# Shaping a minibinder for RraB

The target is the bacterial ribonuclease E inhibitor RraB.

Target sequence: MQSSLERVLALFVRMTADGWDTAAPLTWAFYFVNSRKAPLLKIGAVLKDHRYTAGSLYQSEDGAWVLQVTKTEALTAENLHRRNQAFNDLAEHCGCELYDGWDVGKAKE

Starting binder: MPEEYFLRYEEGQFEANAPKRLIMFLKRNGVELDPDEVRAKFEEVAEEFDFEDLRANFSRLARAFLARIEAGMDPDEAFRETAAEFRRSLAQ

The predicted pose of the binder on its target:
């Protein structure tokens, strides 16, 4: 995933405009995409040791495998940009073709 | 279903990643095109559509493009014809 701090900052402005409290803990989802399942299993194992939750592992309609991992935390735009860079590096390290980005939801409980 | 209770802030993410997803799809189906040319042409064609329409229909559009390439259509023409088909489908 190509990430720029300017783009992430703009998305945080939009989240605030949509009524999200970006300073609060939110549930962040991160997506990895690969033609084969095995690199995604390796990513999942690494992230489990770092307190991520494996949200789902499924095969998309176009045949690619998708791993979702989640973590509930408060992130700044700067934190998220660095996370995106770290996840690009993690994908490369594990032989995964694409870190496909992130999504956000309300914290559970 | 992984996204059923998340809001999606995907426009910039889709724009950054969709050309790569198309390249991966094509390669998985035995088609290797120049990544830089695919990105440039995808961005040119995608300008006319809402990102949500492209995202929701990505797999269908990718398959339609692949079918045109497999039939021997030039990649530039295949991009244009796939976009024209999509444009017509949205007008209905």
């Amino acid at each position: 995933m190509q990430s720029s701090l300017e783009r992430v900052l703009a998305l945080f402005v939009r989240m605030t405009a949509d009524g999200w409290d970006t300073a609060a803990p939110l549930t962040w989802a991160f997506y990895f995409v690969n033609s084969r399942k095995a690199p995604l299993l390796k990513i999942g194992a690494v992230l489990k040791d770092h307190r991520y939750t494996a949200g789902s592992l499924y095969q998309s309609e176009d045949g690619a495998w998708v791993l979702q991992v989640t973590k509930t935390e408060a992130l700044t735009a700067e934190n998220l940009h660095r996370r995106n860079q770290a996840f690009n590096d993690l994908a490369e390290h594990c032989g995964c073709e694409l870190y496909d980005g992130w999504d956000v939801g309300k914290a559970k409980e | 279903m992984p996204e059923e209770y998340f809001l999606r802030y995907e426009e910039g993410q889709f724009e950054a990643n969709a050309p790569k997803r198309l390249i991966m799809f094509l390669k998985r189906n035995g088609v290797e095109l120049d990544p830089d040319e695919v990105r440039a042409k995808f961005e040119e064609v995608a300008e006319e559509f809402d990102f949500e329409d492209l995202r929701a229909n990505f797999s269908r559009l990718a398959r339609a493009f692949l079918a045109r390439i497999e039939a021997g259509m030039d990649p530039d023409e295949a991009f244009r014809e796939t976009a024209a088909e999509f444009r017509r489908s949205l007008a209905q």

Structures and effects on binding are all computed rather than measured, and reflect how a structure prediction model judges the interface.

## The binder's N-terminal loop and first helix

Problem: In round 1, what does Y9F/A62M do to the starting binder?

Solution: It is predicted to strengthen binding, and both swaps are kept. In the binder's loop, Y9 only grazes target D103, whereas F9, lacking the hydroxyl, rests against target Y31. In helix 3, M62 reaches target D62 where alanine makes no lasting contact. Either gain could be responsible.

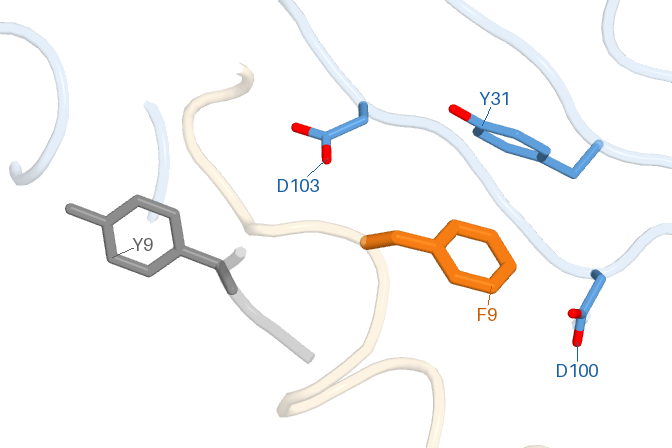
Y9F near target Y31, D100 and D103, with the old binder overlaid on the new pose (old side chain gray, new orange, target residues blue). The close-ups each come from a single predicted structure, whose polar contacts are dashed; the text follows the consensus of the predictions, so the two can differ.

Problem: How does Q13D/R28Q, in helix 1, fare?

Solution: The variant is less likely to bind, by the model, and is dropped. Binder Q13 hydrogen-bonds to the backbone of target W102, while binder R28 hydrogen-bonds to target S35 and forms a salt bridge with target D62. The variant cannot be placed reliably, but glutamine lacks the charge for that bridge.

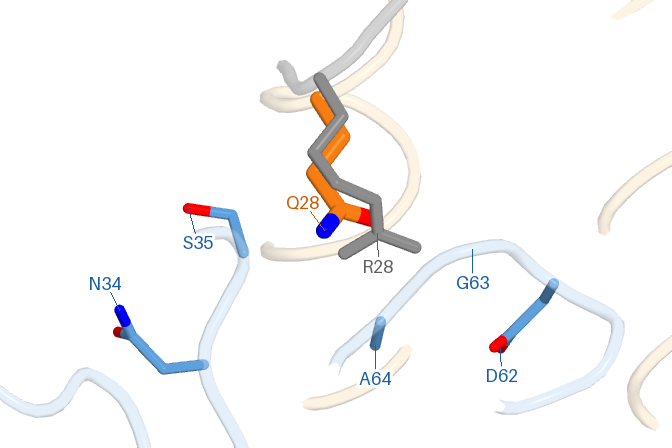
R28Q beside target S35, D62 and A64.

Problem: What about E4R/R28K?

Solution: Predicted binding weakens sharply, so neither swap stays. Binder loop residue E4 skims target K106, which could repel an arginine. Lysine keeps the charge of binder R28 but may be unable to engage target S35 and D62 together. Without a dependable pose, both ideas are guesses.

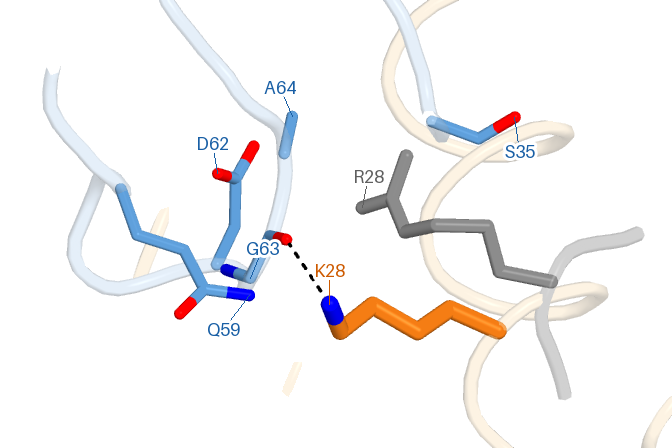
R28K with target S35, D62 and G63.

Problem: Where does L7Q/F25L/E37A lead?

Solution: It is predicted to weaken binding and is set aside. Binder L7 lies against target L11, W102 and D103; Q7 instead meets target W20 and pairs backbones with target V104 as the pose shifts. Binder L25 touches target D62 just as F25 does, and position 37, in helix 2, stays off the interface. The contacts offer no clear culprit.

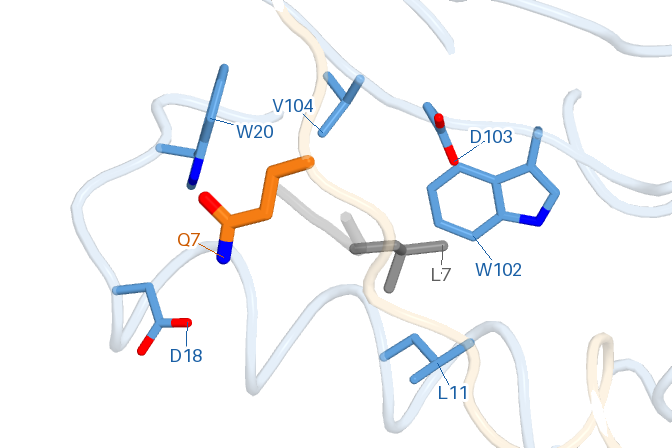
L7Q among target L11, W20, W102 and V104.

Problem: What follows from F6H/R8K/R28N?

Solution: Binding becomes less likely, by the model, leaving round 1's binder as the best design so far. Binder F6 nestles among target R14, M15, D18, W20 and V104, but the more polar histidine packs only against W20. Binder K8 loses a backbone hydrogen bond to target D103, and the short N28 hardly reaches target S35. Any of these losses could matter.

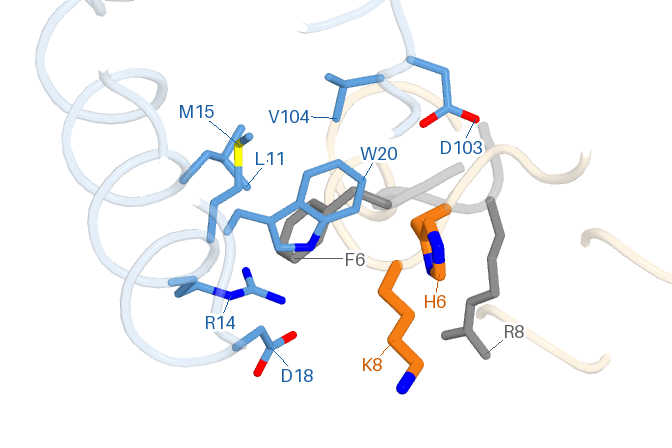
F6H/R8K near target R14, M15, W20 and D103.

Problem: How does the loop respond to E3D/L7Q/E10D?

Solution: The set is predicted to strengthen binding and carries forward. Binder E3 and E10 have no stable partners. D3 merely brushes target Q68, but D10 hydrogen-bonds to target S3, pairs with target R7 and contacts target L11 and W102. The pose shifts, with binder Q7 again moving to target W20 and V104, and binder F6 meeting target T27 and A29. Since L7Q also appears in round 4, the short acid at position 10 is a plausible difference.

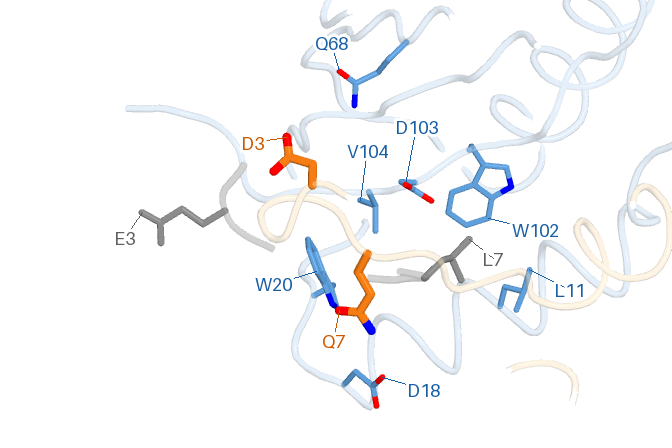
L7Q/E3D with target W20, Q68 and V104.

Problem: What happens with E11R/N17R/M24L in helix 1?

Solution: The variant is far less likely to bind, by the model, and is discarded. Binder N17 hydrogen-bonds to target D100, M24 lies against target V33 and E97, and E11 sits near target R7. No reliable pose emerges, but a bulky arginine at 17 or a branched leucine at 24 may fit poorly.

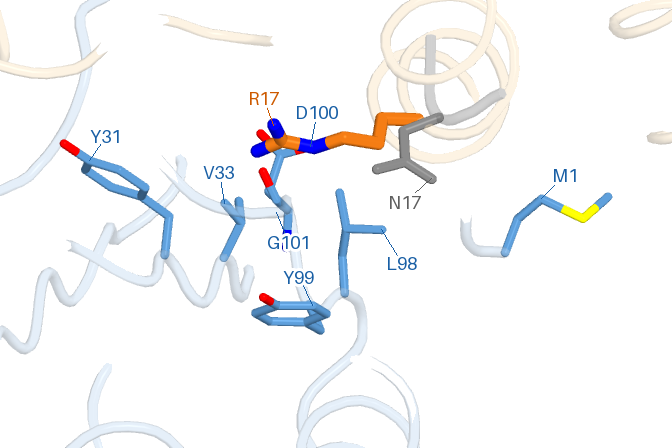
N17R, overlaid on the earlier design's pose, near target L98 and D100.

Problem: What is the effect of I23L/F25L/D50P?

Solution: Predicted binding strengthens, and all three join the best design so far. Binder positions 23 and 50 make no regular target contact before or after, and L25 retains contact with target D62. Elsewhere, hydrogen bonds appear from binder S59 to target D62 and from the binder's F9 backbone to target R14. The benefit may be indirect, perhaps through proline stiffening its loop.

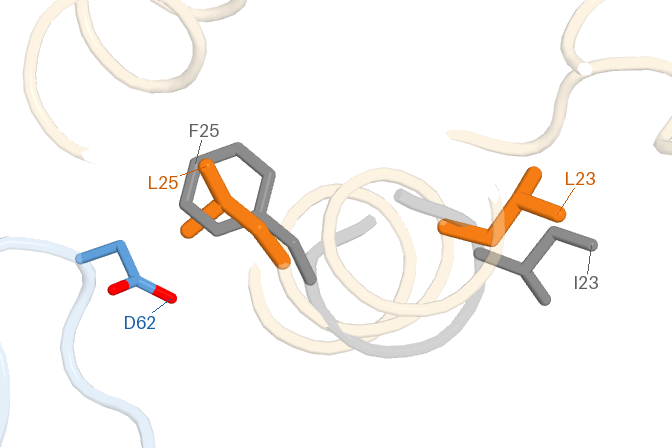
F25L/I23L shown with target D62.

## Around the target's R7 helix and E61–D62 loop

Problem: How does the model treat D10E/M24F?

Solution: The pair is predicted to weaken binding greatly and is rejected. Glutamate lengthens the binder side chain that engages target S3 and R7. Phenylalanine puts a rigid ring where flexible M24 fits against target V33, N34 and E97. Either could spoil the fit, though the variant's placement is too uncertain to tell.

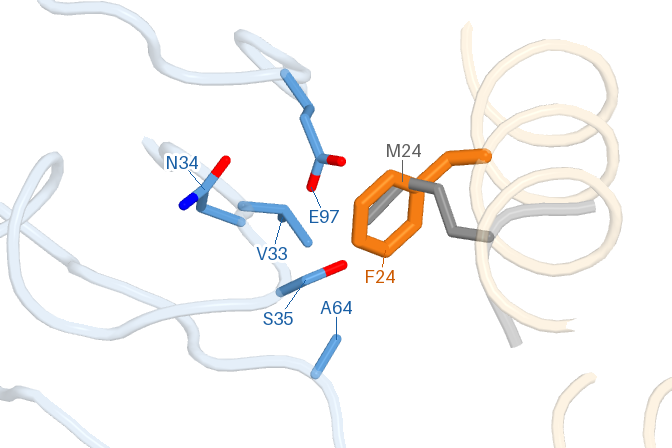
M24F beside target V33, N34 and E97.

Problem: What comes of R8S/E11R/A16R?

Solution: The variant is about as likely to bind, by the model, and is not adopted. Binder S8 replaces a salt bridge to target D103 with a hydrogen bond, and R11 gives up only faint contacts. Binder position 16 goes from grazing target M1 to touching the like-charged target R7. The contacts do not explain why this costs so little.

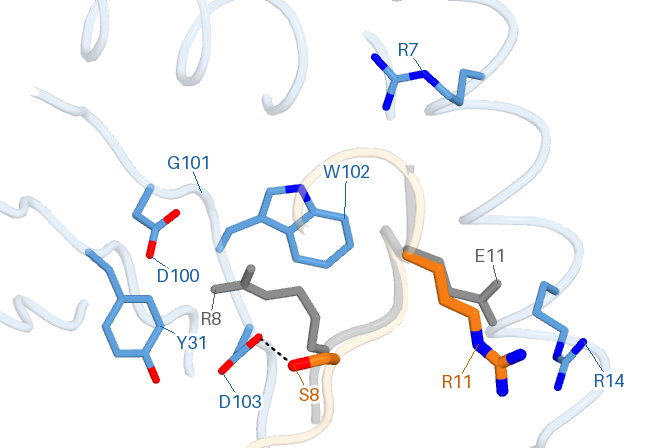
R8S/E11R near target R7, R14 and D103.

Problem: Which way does G12E/R63V move things?

Solution: It makes binding more likely, by the model, and becomes the best design so far. In helix 1, E12 forms a salt bridge with target R7, which glycine scarcely touches. In helix 3, V63 gives up arginine's salt bridge to target E61 but still rests against target E61 and D62. The new charge pair may drive the gain, as may replacing glycine within a helix, but neither swap is tested alone.

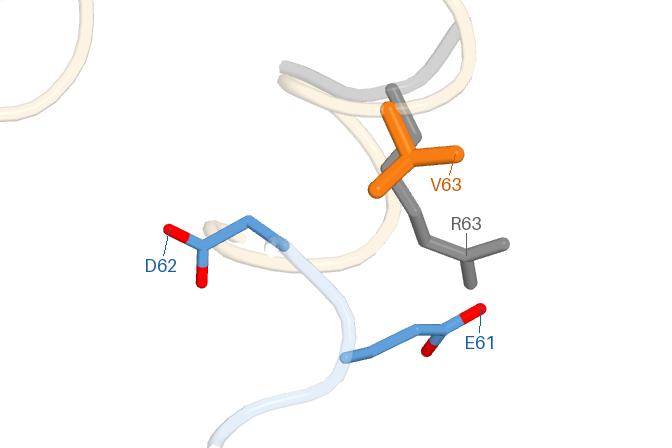
R63V next to target E61 and D62.

Problem: What does M1G/F14Y/A16E bring?

Solution: Predicted binding weakens, and the swaps are dropped. Binder position 1 loses a glancing contact with target Y58, and position 14 remains off the interface. Binder E16 trades alanine's contact with target M1 for a salt bridge to target R7. Meanwhile, binder R8 and D10 lose hydrogen bonds to target D100 and S3, respectively, which may outweigh the new bridge.

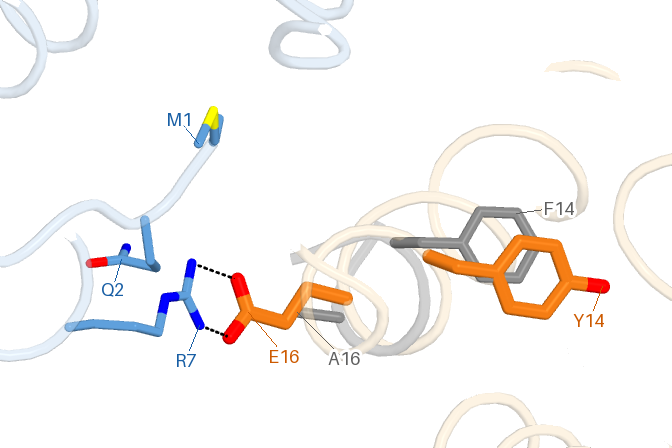
A16E/F14Y with target M1, Q2 and R7.

## The target's D100–V104 strand and nearby surfaces

Problem: How does R8N/D10Y play out in the binder's loop?

Solution: It is predicted to weaken binding substantially and is not kept. Binder Y10 leaves target S3 and R7 for target Y31 and the D100–D103 stretch, and the pose shifts. Binder N8 loses arginine's salt bridge to target D103. Because serine at 8 is tolerated in round 10, losing the acid at 10 seems the likelier cause.

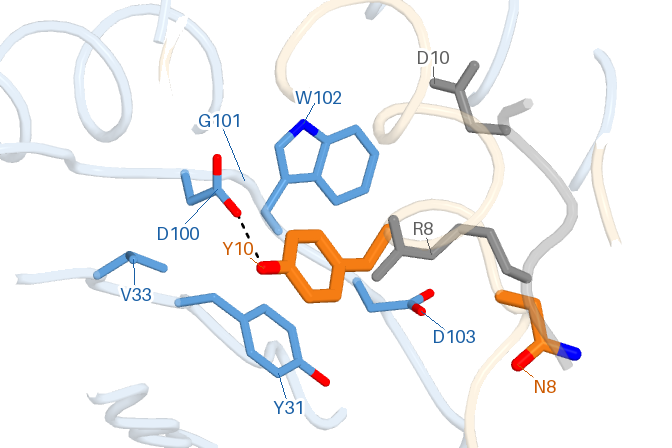
D10Y/R8N near target Y31, D100 and D103, with the old binder overlaid on the new pose.

Problem: And Q7E/Q13P/S59E?

Solution: This variant is much less likely to bind, by the model, and is discarded. Binder E7 keeps glutamine's contacts. P13 loses a hydrogen bond to the backbone of target M1, and proline may distort helix 1. In helix 3, S59 hydrogen-bonds to target E61 and D62, whereas E59 bonds to target S60 and brings negative charge close to E61.

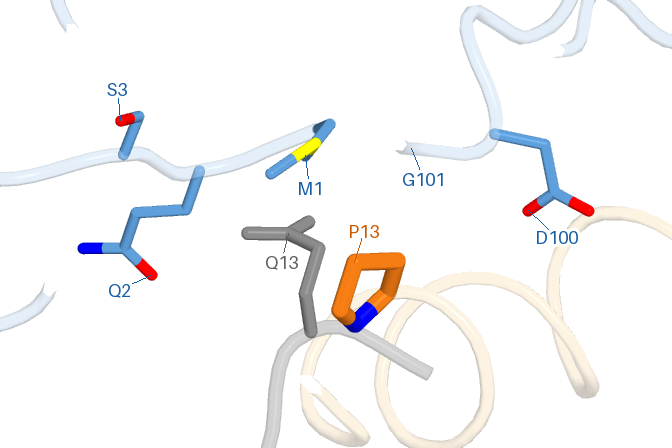
Q13P beside target M1 and G101.

Problem: What is the verdict on E12T/M24A/V63E?

Solution: Predicted binding falls steeply, and none of the swaps stays. There is no trustworthy pose, but chemistry suggests possible costs. Binder T12 cannot form a salt bridge with target R7, A24 offers little to target V33, N34 and E97, and E63 puts an acid where valine meets target E61 and D62.

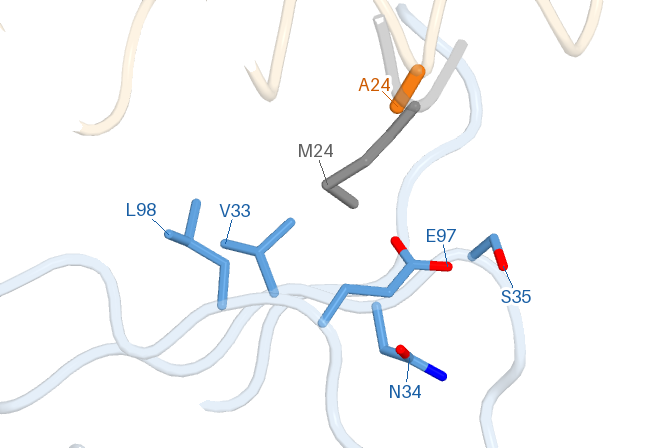
M24A near target V33, N34 and E97.

Problem: How does Y5L/F9W/R60N compare?

Solution: It is far less likely to bind, by the model, and is set aside. Binder positions 5 and 60 remain marginal. F9 sits against target M15, W20 and V104, with its backbone hydrogen-bonded to target R14. The larger W9 reaches target D18 and W102 but loses V104 and that bond, while binder D10 releases target S3. The bigger ring may unsettle the loop.

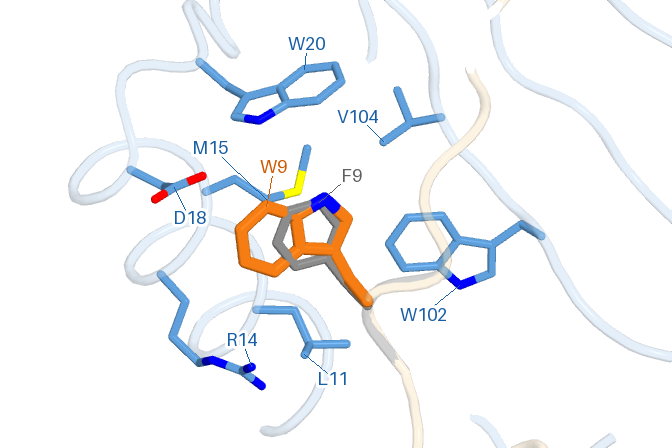
F9W among target R14, M15, W20 and W102.

## The charged patches at target R7 and E61

Problem: What does A16E/L54I do?

Solution: It is predicted to weaken binding and is dropped. Binder position 54, in helix 3, has no lasting target contact either way. Binder E16 leaves target M1 for Q2 and R7, and binder R8 and D10 lose the same hydrogen bonds as in round 12. The repetition suggests that an acid at 16 disturbs the existing network.

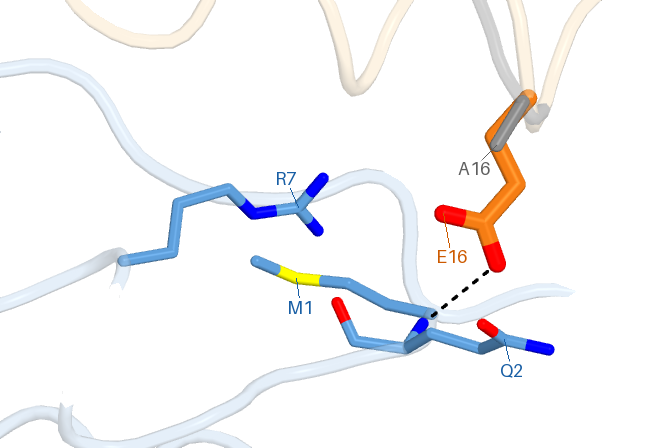
A16E with target M1, Q2 and R7.

Problem: Where does E12S/S59E land?

Solution: Binding is less likely, by the model, so the best design so far stands. Binder S12 reduces the salt bridge with target R7 to a hydrogen bond. Binder E59 keeps a bond to the backbone of target E61 but loses those to target D62, and it sits near both acids. Repulsion probably contributes, as in round 14.

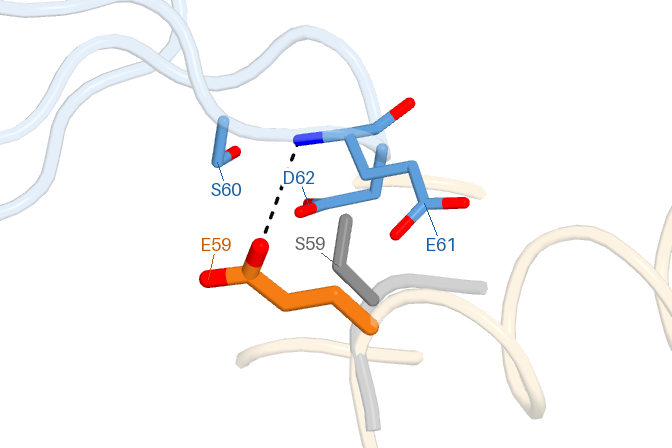
S59E beside target S60, E61 and D62.

## What RraB wants from a binder

The overall best design comes from round 11 and is far more likely to bind than the start, by the model. It carries E3D/L7Q/Y9F/E10D/G12E/I23L/F25L/D50P/A62M/R63V.

Final binder: MPDEYFQRFDEEQFEANAPKRLLMLLKRNGVELDPDEVRAKFEEVAEEFPFEDLRANFSRLMVAFLARIEAGMDPDEAFRETAAEFRRSLAQ

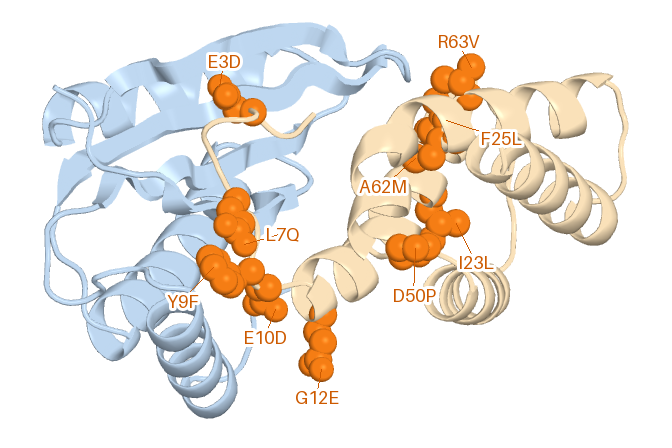
The final complex, with the target pale blue, the binder pale orange and side chains that differ from the start as orange spheres.

Every round combines swaps, so preferences at single positions are inferences. In the binder's loop, the predictions favor phenylalanine at 6, against target T27 and A29, and at 9, against target M15 and W20. Between them, Q7 pairs backbones with target V104, while R8's salt bridge to target D103 appears dispensable. Target R7 is best met by a short acid at binder position 10 and glutamate at 12.

Along helix 1, the predictions favor polar Q13 and N17 for hydrogen bonds to target M1 and D100, a small alanine at 16, flexible methionine at 24 against target V33, and arginine at 28 for target S35 and D62. Around target E61 and D62, they favor uncharged binder residues: serine at 59 for hydrogen bonds, with L25, M62 and V63 for packing.

The predictions argue against acids at binder positions 16 and 59, larger side chains at 9 and 10, and replacing Q13, M24 or R28.